Engineer: The target is Protein A33 from Vaccinia virus: STTQYDHKESCNGLYYQGSCYILHSDYQMFSDAAANCTAESSTLPNKSDVMITWLIDYVEDTWGSDGNPITKTTSDYQDSDVSQEVRKYFCVKTMN

The starting minibinder is: LNLAGLSAKERENEIDNLIQQIRFTINGVREEKRAAGLPVSARDERLFRRAEALADRVERRGDLAAASEADVARLDRFRARLIAVAKRN

A model of the two together, with the target as the first chain:
Amino acid sequence: STTQYDHKESCNGLYYQGSCYILHSDYQMFSDAAANCTAESSTLPNKSDVMITWLIDYVEDTWGSDGNPITKTTSDYQDSDVSQEVRKYFCVKTMN
Amino acid sequence: LNLAGLSAKERENEIDNLIQQIRFTINGVREEKRAAGLPVSARDERLFRRAEALADRVERRGDLAAASEADVARLDRFRARLIAVAKRN
């Protein structure tokens, strides 16, 4: 449990810096997506953790932890009302 | 993808990241098609097999940092093509 290689082998999703990003292909409103991740002892991805990484190619337009879709820009503000949208999402778990 | 200036360990990590992305994307398309009761097209299966074969060959050497620049470029091109396939689905 002490090496990054062992943790990567245990991740059934995308592994990055000690965390496993698991895709959920079901479309959910933000609140339901967040609740599903919590039920798995996980969270939705934090935009700042992923925006400048290769993960952005996968998490773009999926739910972020701030309640907005993850974008490639640094702005946390969106003009659109996302409250009625459903999206795919990742659940993120720290691998120990 | 630019690996210039990376240490051997950093290069190893970046190549490992390429391979994991390739495998993740292929698995994602296969699972989505299976759930829909549809086959993966012959064209896409050829792409998957070629990408998997390169990834497997690079890993069998046991030293990812030693992979040639040509193989790294091919892995990166496969990664981009696979994302495009996933977006069509």

Analyst: However plausible they look, the structures and binding effects here are all computed, not measured.

Engineer: Give a verdict on the binder swap D16R: tighter, looser, or the same binding?

Analyst: Far looser, by prediction. D16, in the binder's first helix, forms a salt bridge with target K8. Arginine brings a positive charge toward that lysine, so repulsion is a likely cause, and the variant has no reliable bound position. The starting design remains the current lead.

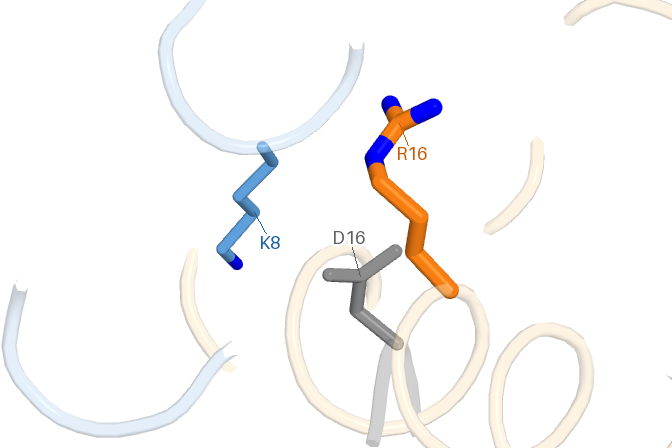
D16R beside target K8, with the old side chain gray, the new one orange and the target in blue. The close-ups each come from a single predicted structure, whose polar contacts are dashed; the description keeps to bonds found in a majority of the models.

Engineer: Do N17D, Q20E and F24M together tend to improve or spoil binding?

Analyst: They are predicted to spoil it badly. In the current lead's first helix, N17 rests against target W54, Q20 hydrogen-bonds to the backbone of target Y15, and F24 sits among target G13, L14, L23, Y58 and F90. The variant adds negative charge and removes a ring, but it docks too uncertainly to show which matters.

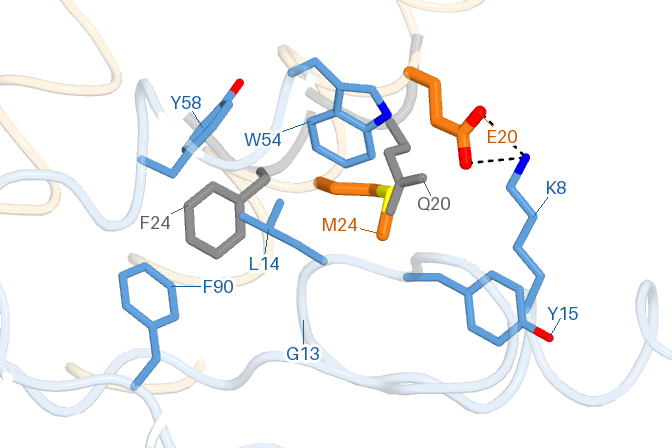
F24M and Q20E near target L14, Y15, Y58 and F90.

Engineer: Tighter or looser after Q21A, L64F and R79K?

Analyst: Much looser, as modelled, with no settled placement. Alanine cannot reproduce binder Q21's hydrogen bond to target Y58 and offers less surface to target W54. Lysine keeps the charge of R79, in the third helix, but may meet its salt-bridge partner, target D57, less well. Binder L64 lies in a loop without lasting target contact.

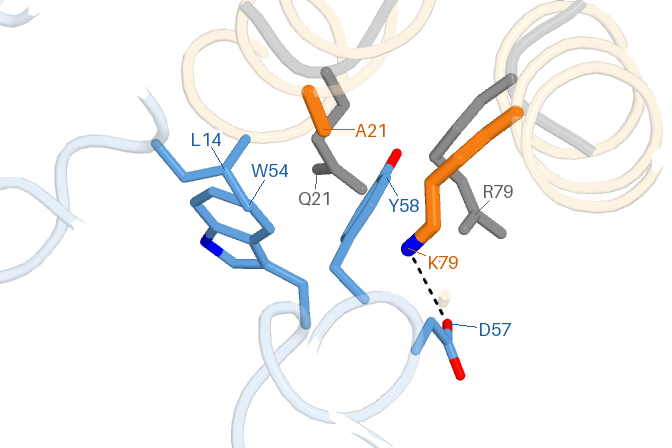
Q21A and R79K with target L14, W54, D57 and Y58.

Engineer: Would the F24L variant be a stronger or a weaker candidate?

Analyst: Far weaker, the prediction suggests, and no dependable complex emerges. Leucine is still hydrophobic, so the patch around target L14, Y58 and F90 probably needs the size and flat face of phenylalanine.

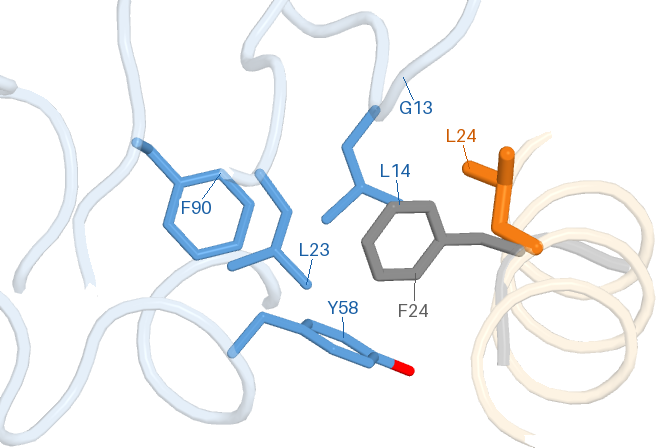
F24L laid onto the current lead's pose, among target G13, L14, L23, Y58 and F90.

Engineer: In which direction does F24V push binding?

Analyst: Sharply downward, as computed, leaving the docking unresolved. Valine is shorter still and branches next to the backbone, so it probably falls short of the same patch while also suiting the helix less well.

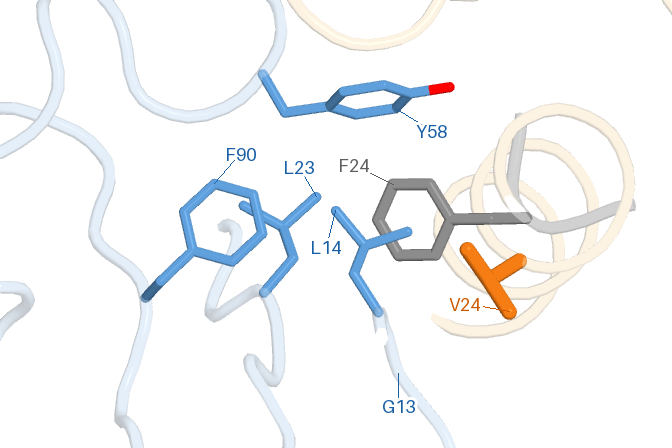
F24V with target G13, L14, L23, Y58 and F90.

Engineer: Give a verdict on D16I, Q20P, Q21M and F24W: tighter, looser, or the same?

Analyst: Far looser in the prediction, with no trustworthy arrangement. The swaps remove the polar groups that meet target K8, Y15 and Y58, and proline tends to break a helix. Tryptophan may crowd the phenylalanine site, but this combination cannot establish that.

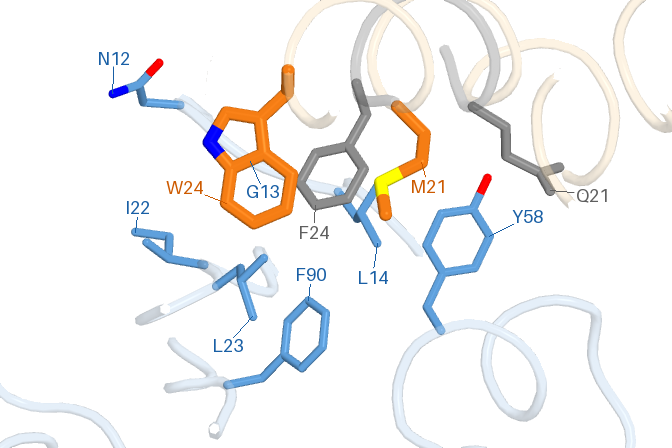
F24W and Q21M near target L14, L23, Y58 and F90.

Engineer: Do N17W, Q20I, Q21V and R79K improve or spoil binding?

Analyst: They are expected to spoil it severely, and the new contacts cannot be read with confidence. Isoleucine and valine cannot replace the binder glutamines' hydrogen bonds to target Y15 and Y58, and tryptophan may be too bulky beside target W54. The lysine's share is unknown.

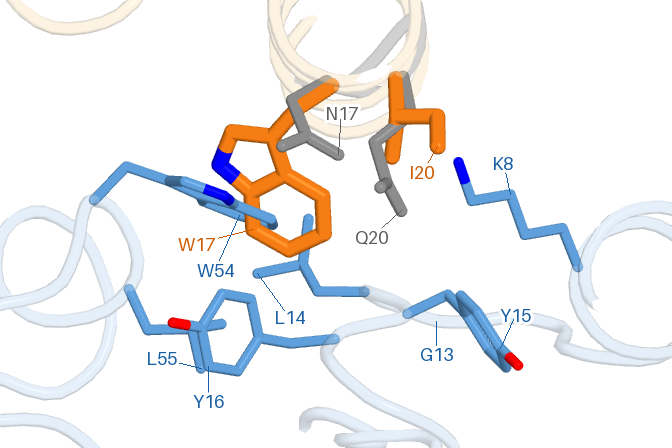
N17W and Q20I laid onto the current lead's pose, near target L14, Y15, Y16 and W54.

Engineer: Tighter or looser after F24M alone?

Analyst: Much looser, by prediction, again without a clear binding position. Flexible methionine apparently cannot stand in for the rigid ring. This swap could by itself account for the earlier result with N17D and Q20E, though that does not show those to be harmless.

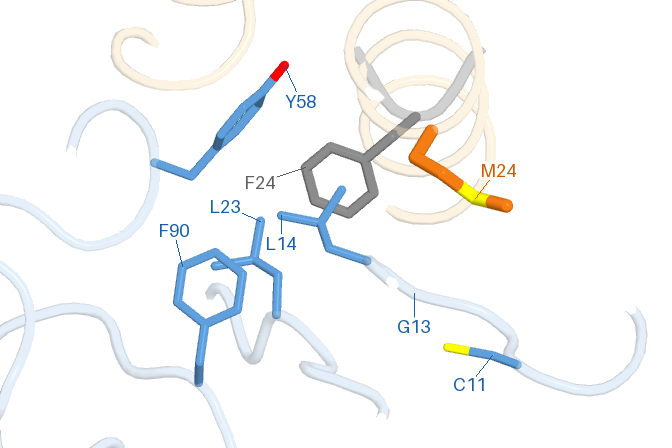
F24M among target G13, L14, L23, Y58 and F90.

Engineer: Would E32K make a stronger or a weaker candidate?

Analyst: Neither; it is modelled as about equivalent. E32, further along the first helix, only grazes target K88. Lysine puts a like charge nearby, but perhaps the contact is too marginal to matter in this design. The swap is not kept.

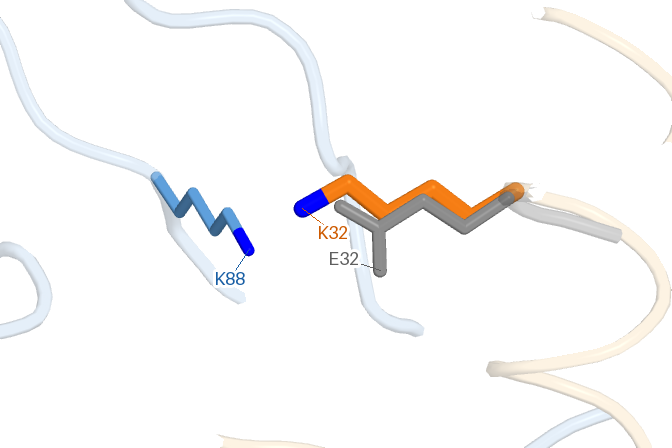
E32K beside target K88.

Engineer: In which direction do E14M, G28N and N89Q push binding?

Analyst: Upward, by prediction. Where glycine offers no side chain, binder N28 reaches from the first helix to lie against target L23 and hydrogen-bond to target S25. Binder E32 also gains a hydrogen bond to that serine. Binder M14 makes no lasting contact, and Q89, at the chain's end, just brushes target K88. G28N is a plausible contributor, though it is not isolated. All three swaps enter the current lead.

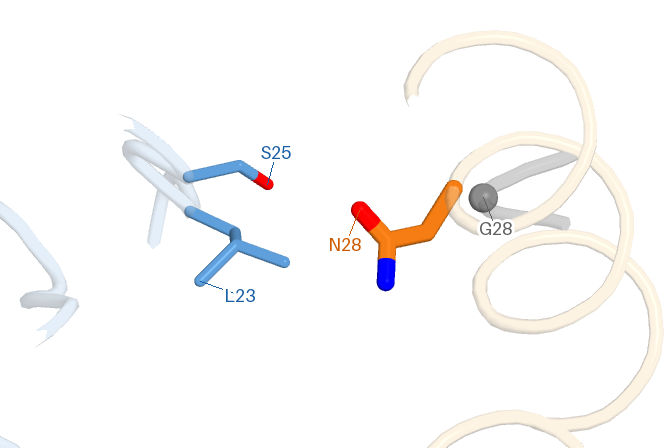
G28N with target L23 and S25.

Engineer: Give a verdict on N17Y, Q20A and Q21S: tighter, looser, or the same?

Analyst: Far looser than the current lead, as computed, with no convincing fit. Alanine and serine are probably too short to replace binder Q20 against target L14 and Y15, or binder Q21 against target W54 and Y58. The tyrosine's own effect is hidden.

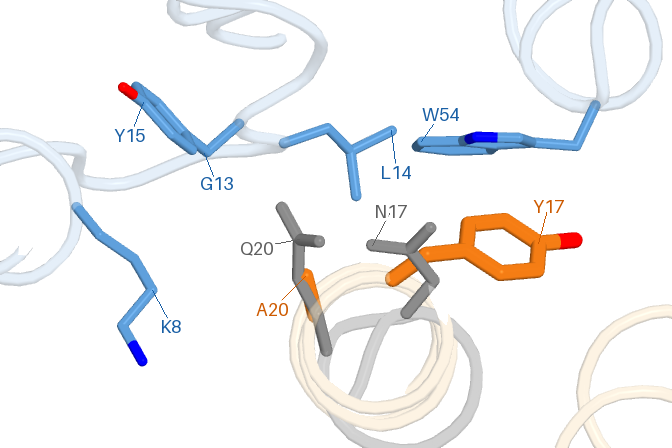
N17Y and Q20A near target L14, Y15 and W54.

Engineer: Do D16R, Q20N and E32D tend to improve or spoil binding?

Analyst: They spoil predicted binding heavily and leave the placement uncertain. Arginine again risks repelling target K8. The other swaps keep their chemistry but lose reach, which may cost binder Q20's hydrogen bond to target Y15 and binder E32's links to target S25 and K88, the latter now a salt bridge.

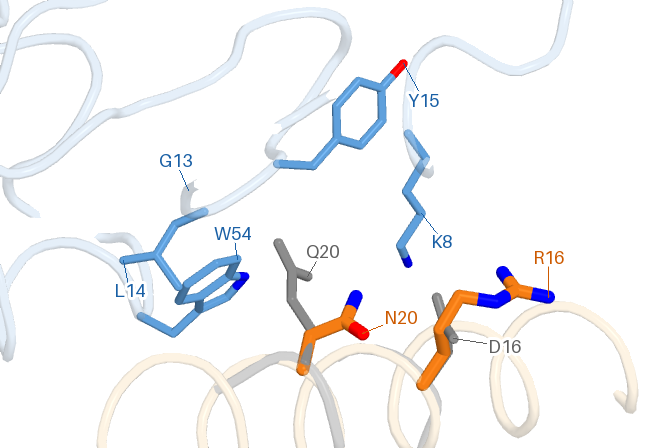
Q20N and D16R laid onto the current lead's pose, near target K8, L14 and Y15.

Engineer: Tighter or looser after N13D, N17F, Q21L and T25I?

Analyst: Tighter, as modelled. Binder F17 keeps the asparagine's contact with target W54 and extends to target L14 and Y16. Binder L21 gives up the hydrogen bond to target Y58 and nestles against target L14 and W54, while binder I25 presses on the tyrosine that threonine only skims. Binder D13 has no steady partner.

Binder L1, M14 and L18 also close around target W54. Burying more hydrophobic surface probably outweighs the losses, which include binder F24's contact with target L23 and binder E32's hydrogen bond to target S25. The four swaps share the credit and join the current lead.

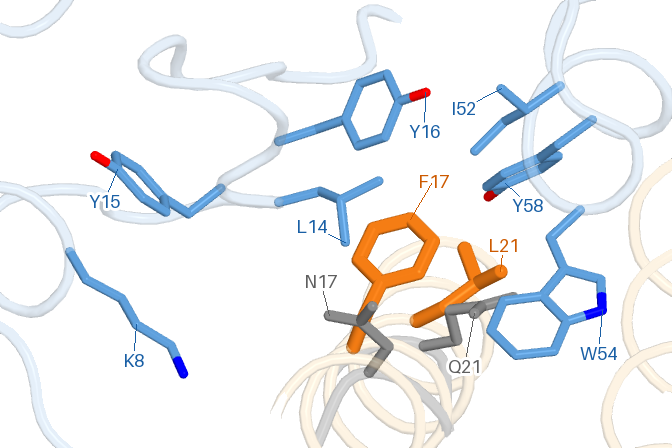
N17F and Q21L with target L14, Y16, I52, W54 and Y58.

Engineer: Would F17L, F24L, L64N and K87I make a stronger or a weaker candidate?

Analyst: Much weaker, the prediction says, and the binder shifts position. Binder L17 loses target W54, and binder L24 loses target G13 and F90. In the third helix, I87 forfeits the lysine's hydrogen bonds to the backbone of target Y58 and E60. Loop position 64 stays out of contact. F24L is already damaging alone in the starting design, so it probably contributes here.

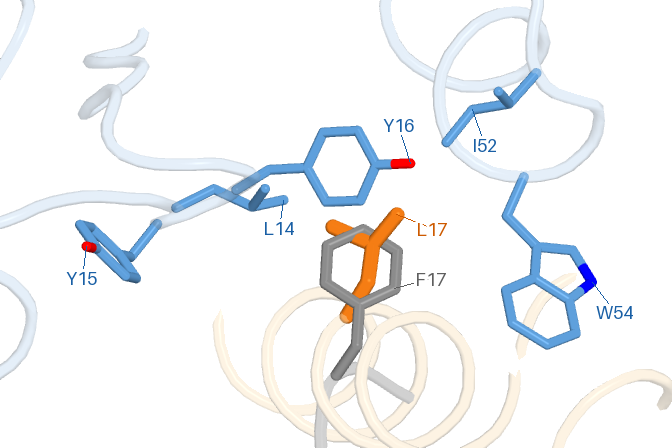
F17L near target L14, Y16, I52 and W54.

Engineer: In which direction do E32Q, D76F and K87I push binding?

Analyst: Downward, as computed. Neutral binder Q32 loses the salt bridge to target K88. In the third helix, F76 drops the aspartate's hydrogen bond to target W54 and finds no replacement, while I87 trades the backbone hydrogen bonds for a faint touch on target D57. New contacts from binder D13 to target Y16 and Q17 apparently do not compensate.

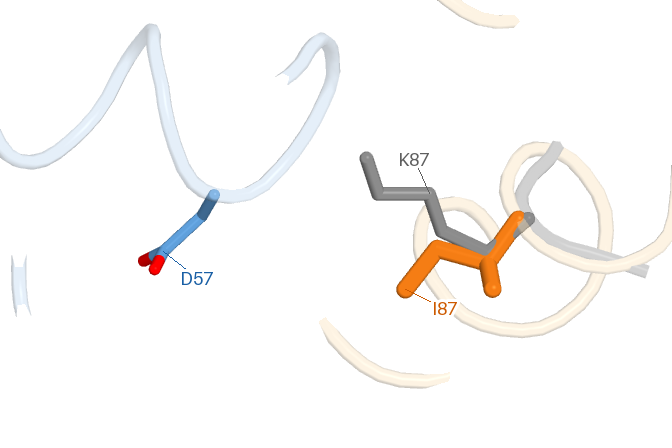
K87I beside target D57, with the old binder laid onto the new pose.

Engineer: Give a verdict on D16G, E32I, A86S and K87R: tighter, looser, or the same?

Analyst: Far looser, by prediction. The salt bridges to target K8 and K88 disappear, glycine may destabilize the first helix, and binder S86 meets target Y58 more lightly than alanine does. Binder R87 moves to the backbone of target D57 and forms salt bridges with target E60 and D61, yet these do not rescue the combination.

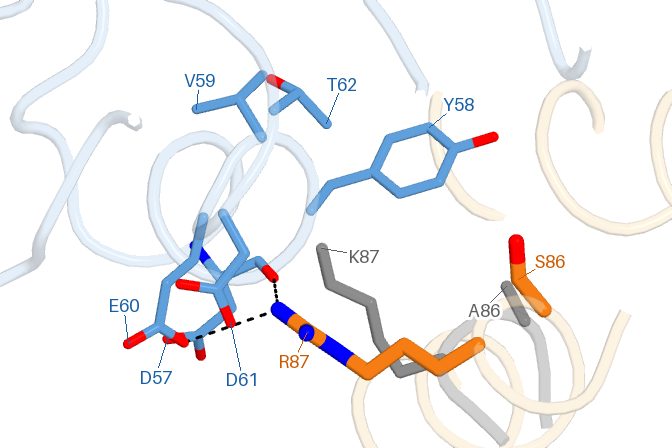
K87R and A86S with target D57, Y58, E60 and D61.

Engineer: Do K9I, F17W, L21A and E32Y improve or spoil binding?

Analyst: They are predicted to spoil it greatly, with no credible docking. Tryptophan may overfill the space that binder F17 occupies, alanine likely leaves a gap by target L14 and W54, and tyrosine lacks the charge to pair with target K88. Binder K9 has no regular contact to lose.

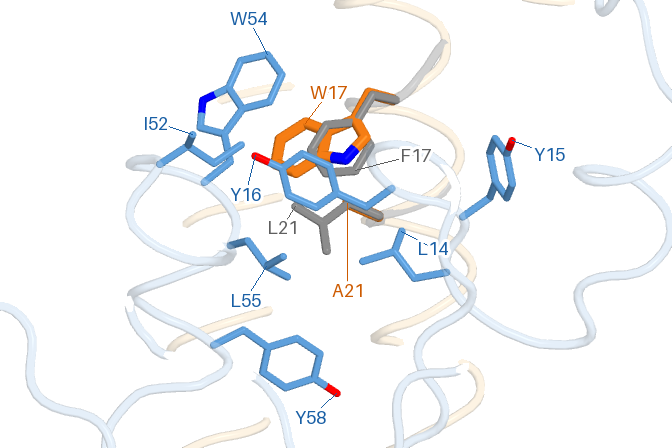
F17W and L21A laid onto the current lead's pose, near target L14, Y16, W54 and Y58.

Engineer: Tighter or looser after D16N?

Analyst: Tighter, as modelled, so it joins the current lead. The salt bridge to target K8 fades to a glancing contact, and binder Q20 loses its hydrogen bond to target Y15, so the contacts do not explain the gain. The bridge does look dispensable, which suggests that D16R suffers from arginine's charge or bulk.

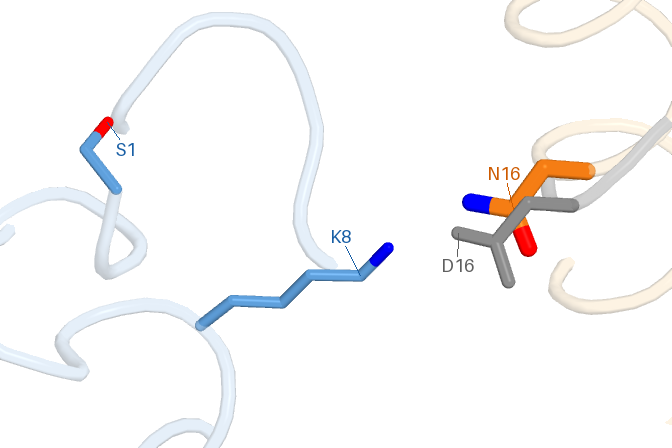
D16N with target S1 and K8.

Engineer: Would L1M be a stronger or a weaker candidate?

Analyst: Neither; predicted binding is about the same. L1, in the binder's opening loop, leans on target W54, whereas methionine only brushes target T53 and W54. This edge contact seems to matter little, and the current lead keeps leucine.

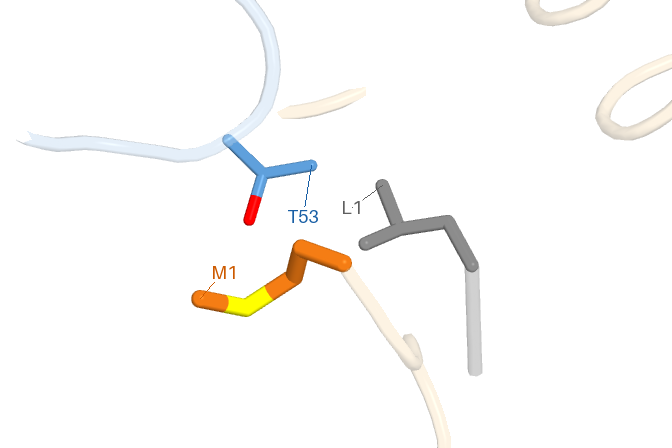
L1M beside target T53, with the old binder laid onto the new pose.

Engineer: Which design comes out best overall?

Analyst: The one carrying N13D, E14M, D16N, N17F, Q21L, T25I, G28N and N89Q. It is predicted to bind far better than the start, with a confidently modelled interface. Its sequence is: LNLAGLSAKEREDMINFLIQLIRFIINNVREEKRAAGLPVSARDERLFRRAEALADRVERRGDLAAASEADVARLDRFRARLIAVAKRQ

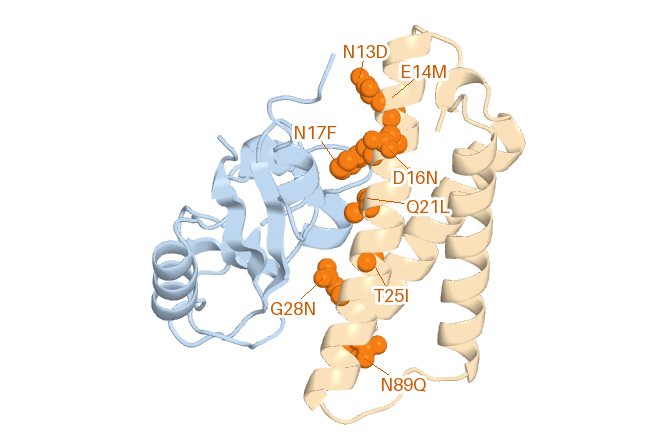
The final complex, with the target pale blue, the binder pale orange and the side chains that differ from the start as orange spheres.

Engineer: What does this target want from a binder?

Analyst: The predictions favor a hydrophobic first-helix face covering target L14, W54 and Y58. The clearest preference is phenylalanine at binder position 24, where leucine, valine and methionine each do far worse. Binder F17, L21 and I25 are supported as a group, with M14 and L18 helping to enclose target W54.

Polar side chains border that face. In the final model, binder N28 hydrogen-bonds to target Y58, binder D76 to target W54, and binder K87 to the backbone of target Y58 and E60. Binder E32 and R79 form salt bridges with target K88 and D57, respectively. At binder position 16, neutral asparagine is favored over aspartate.

The predictions argue against arginine facing target K8 and against removing the ring at binder position 24. More tentatively, since the evidence comes from combined swaps, they disfavor small residues at binder position 21, tryptophan at 17, isoleucine at 87, and introducing proline or glycine into the first helix.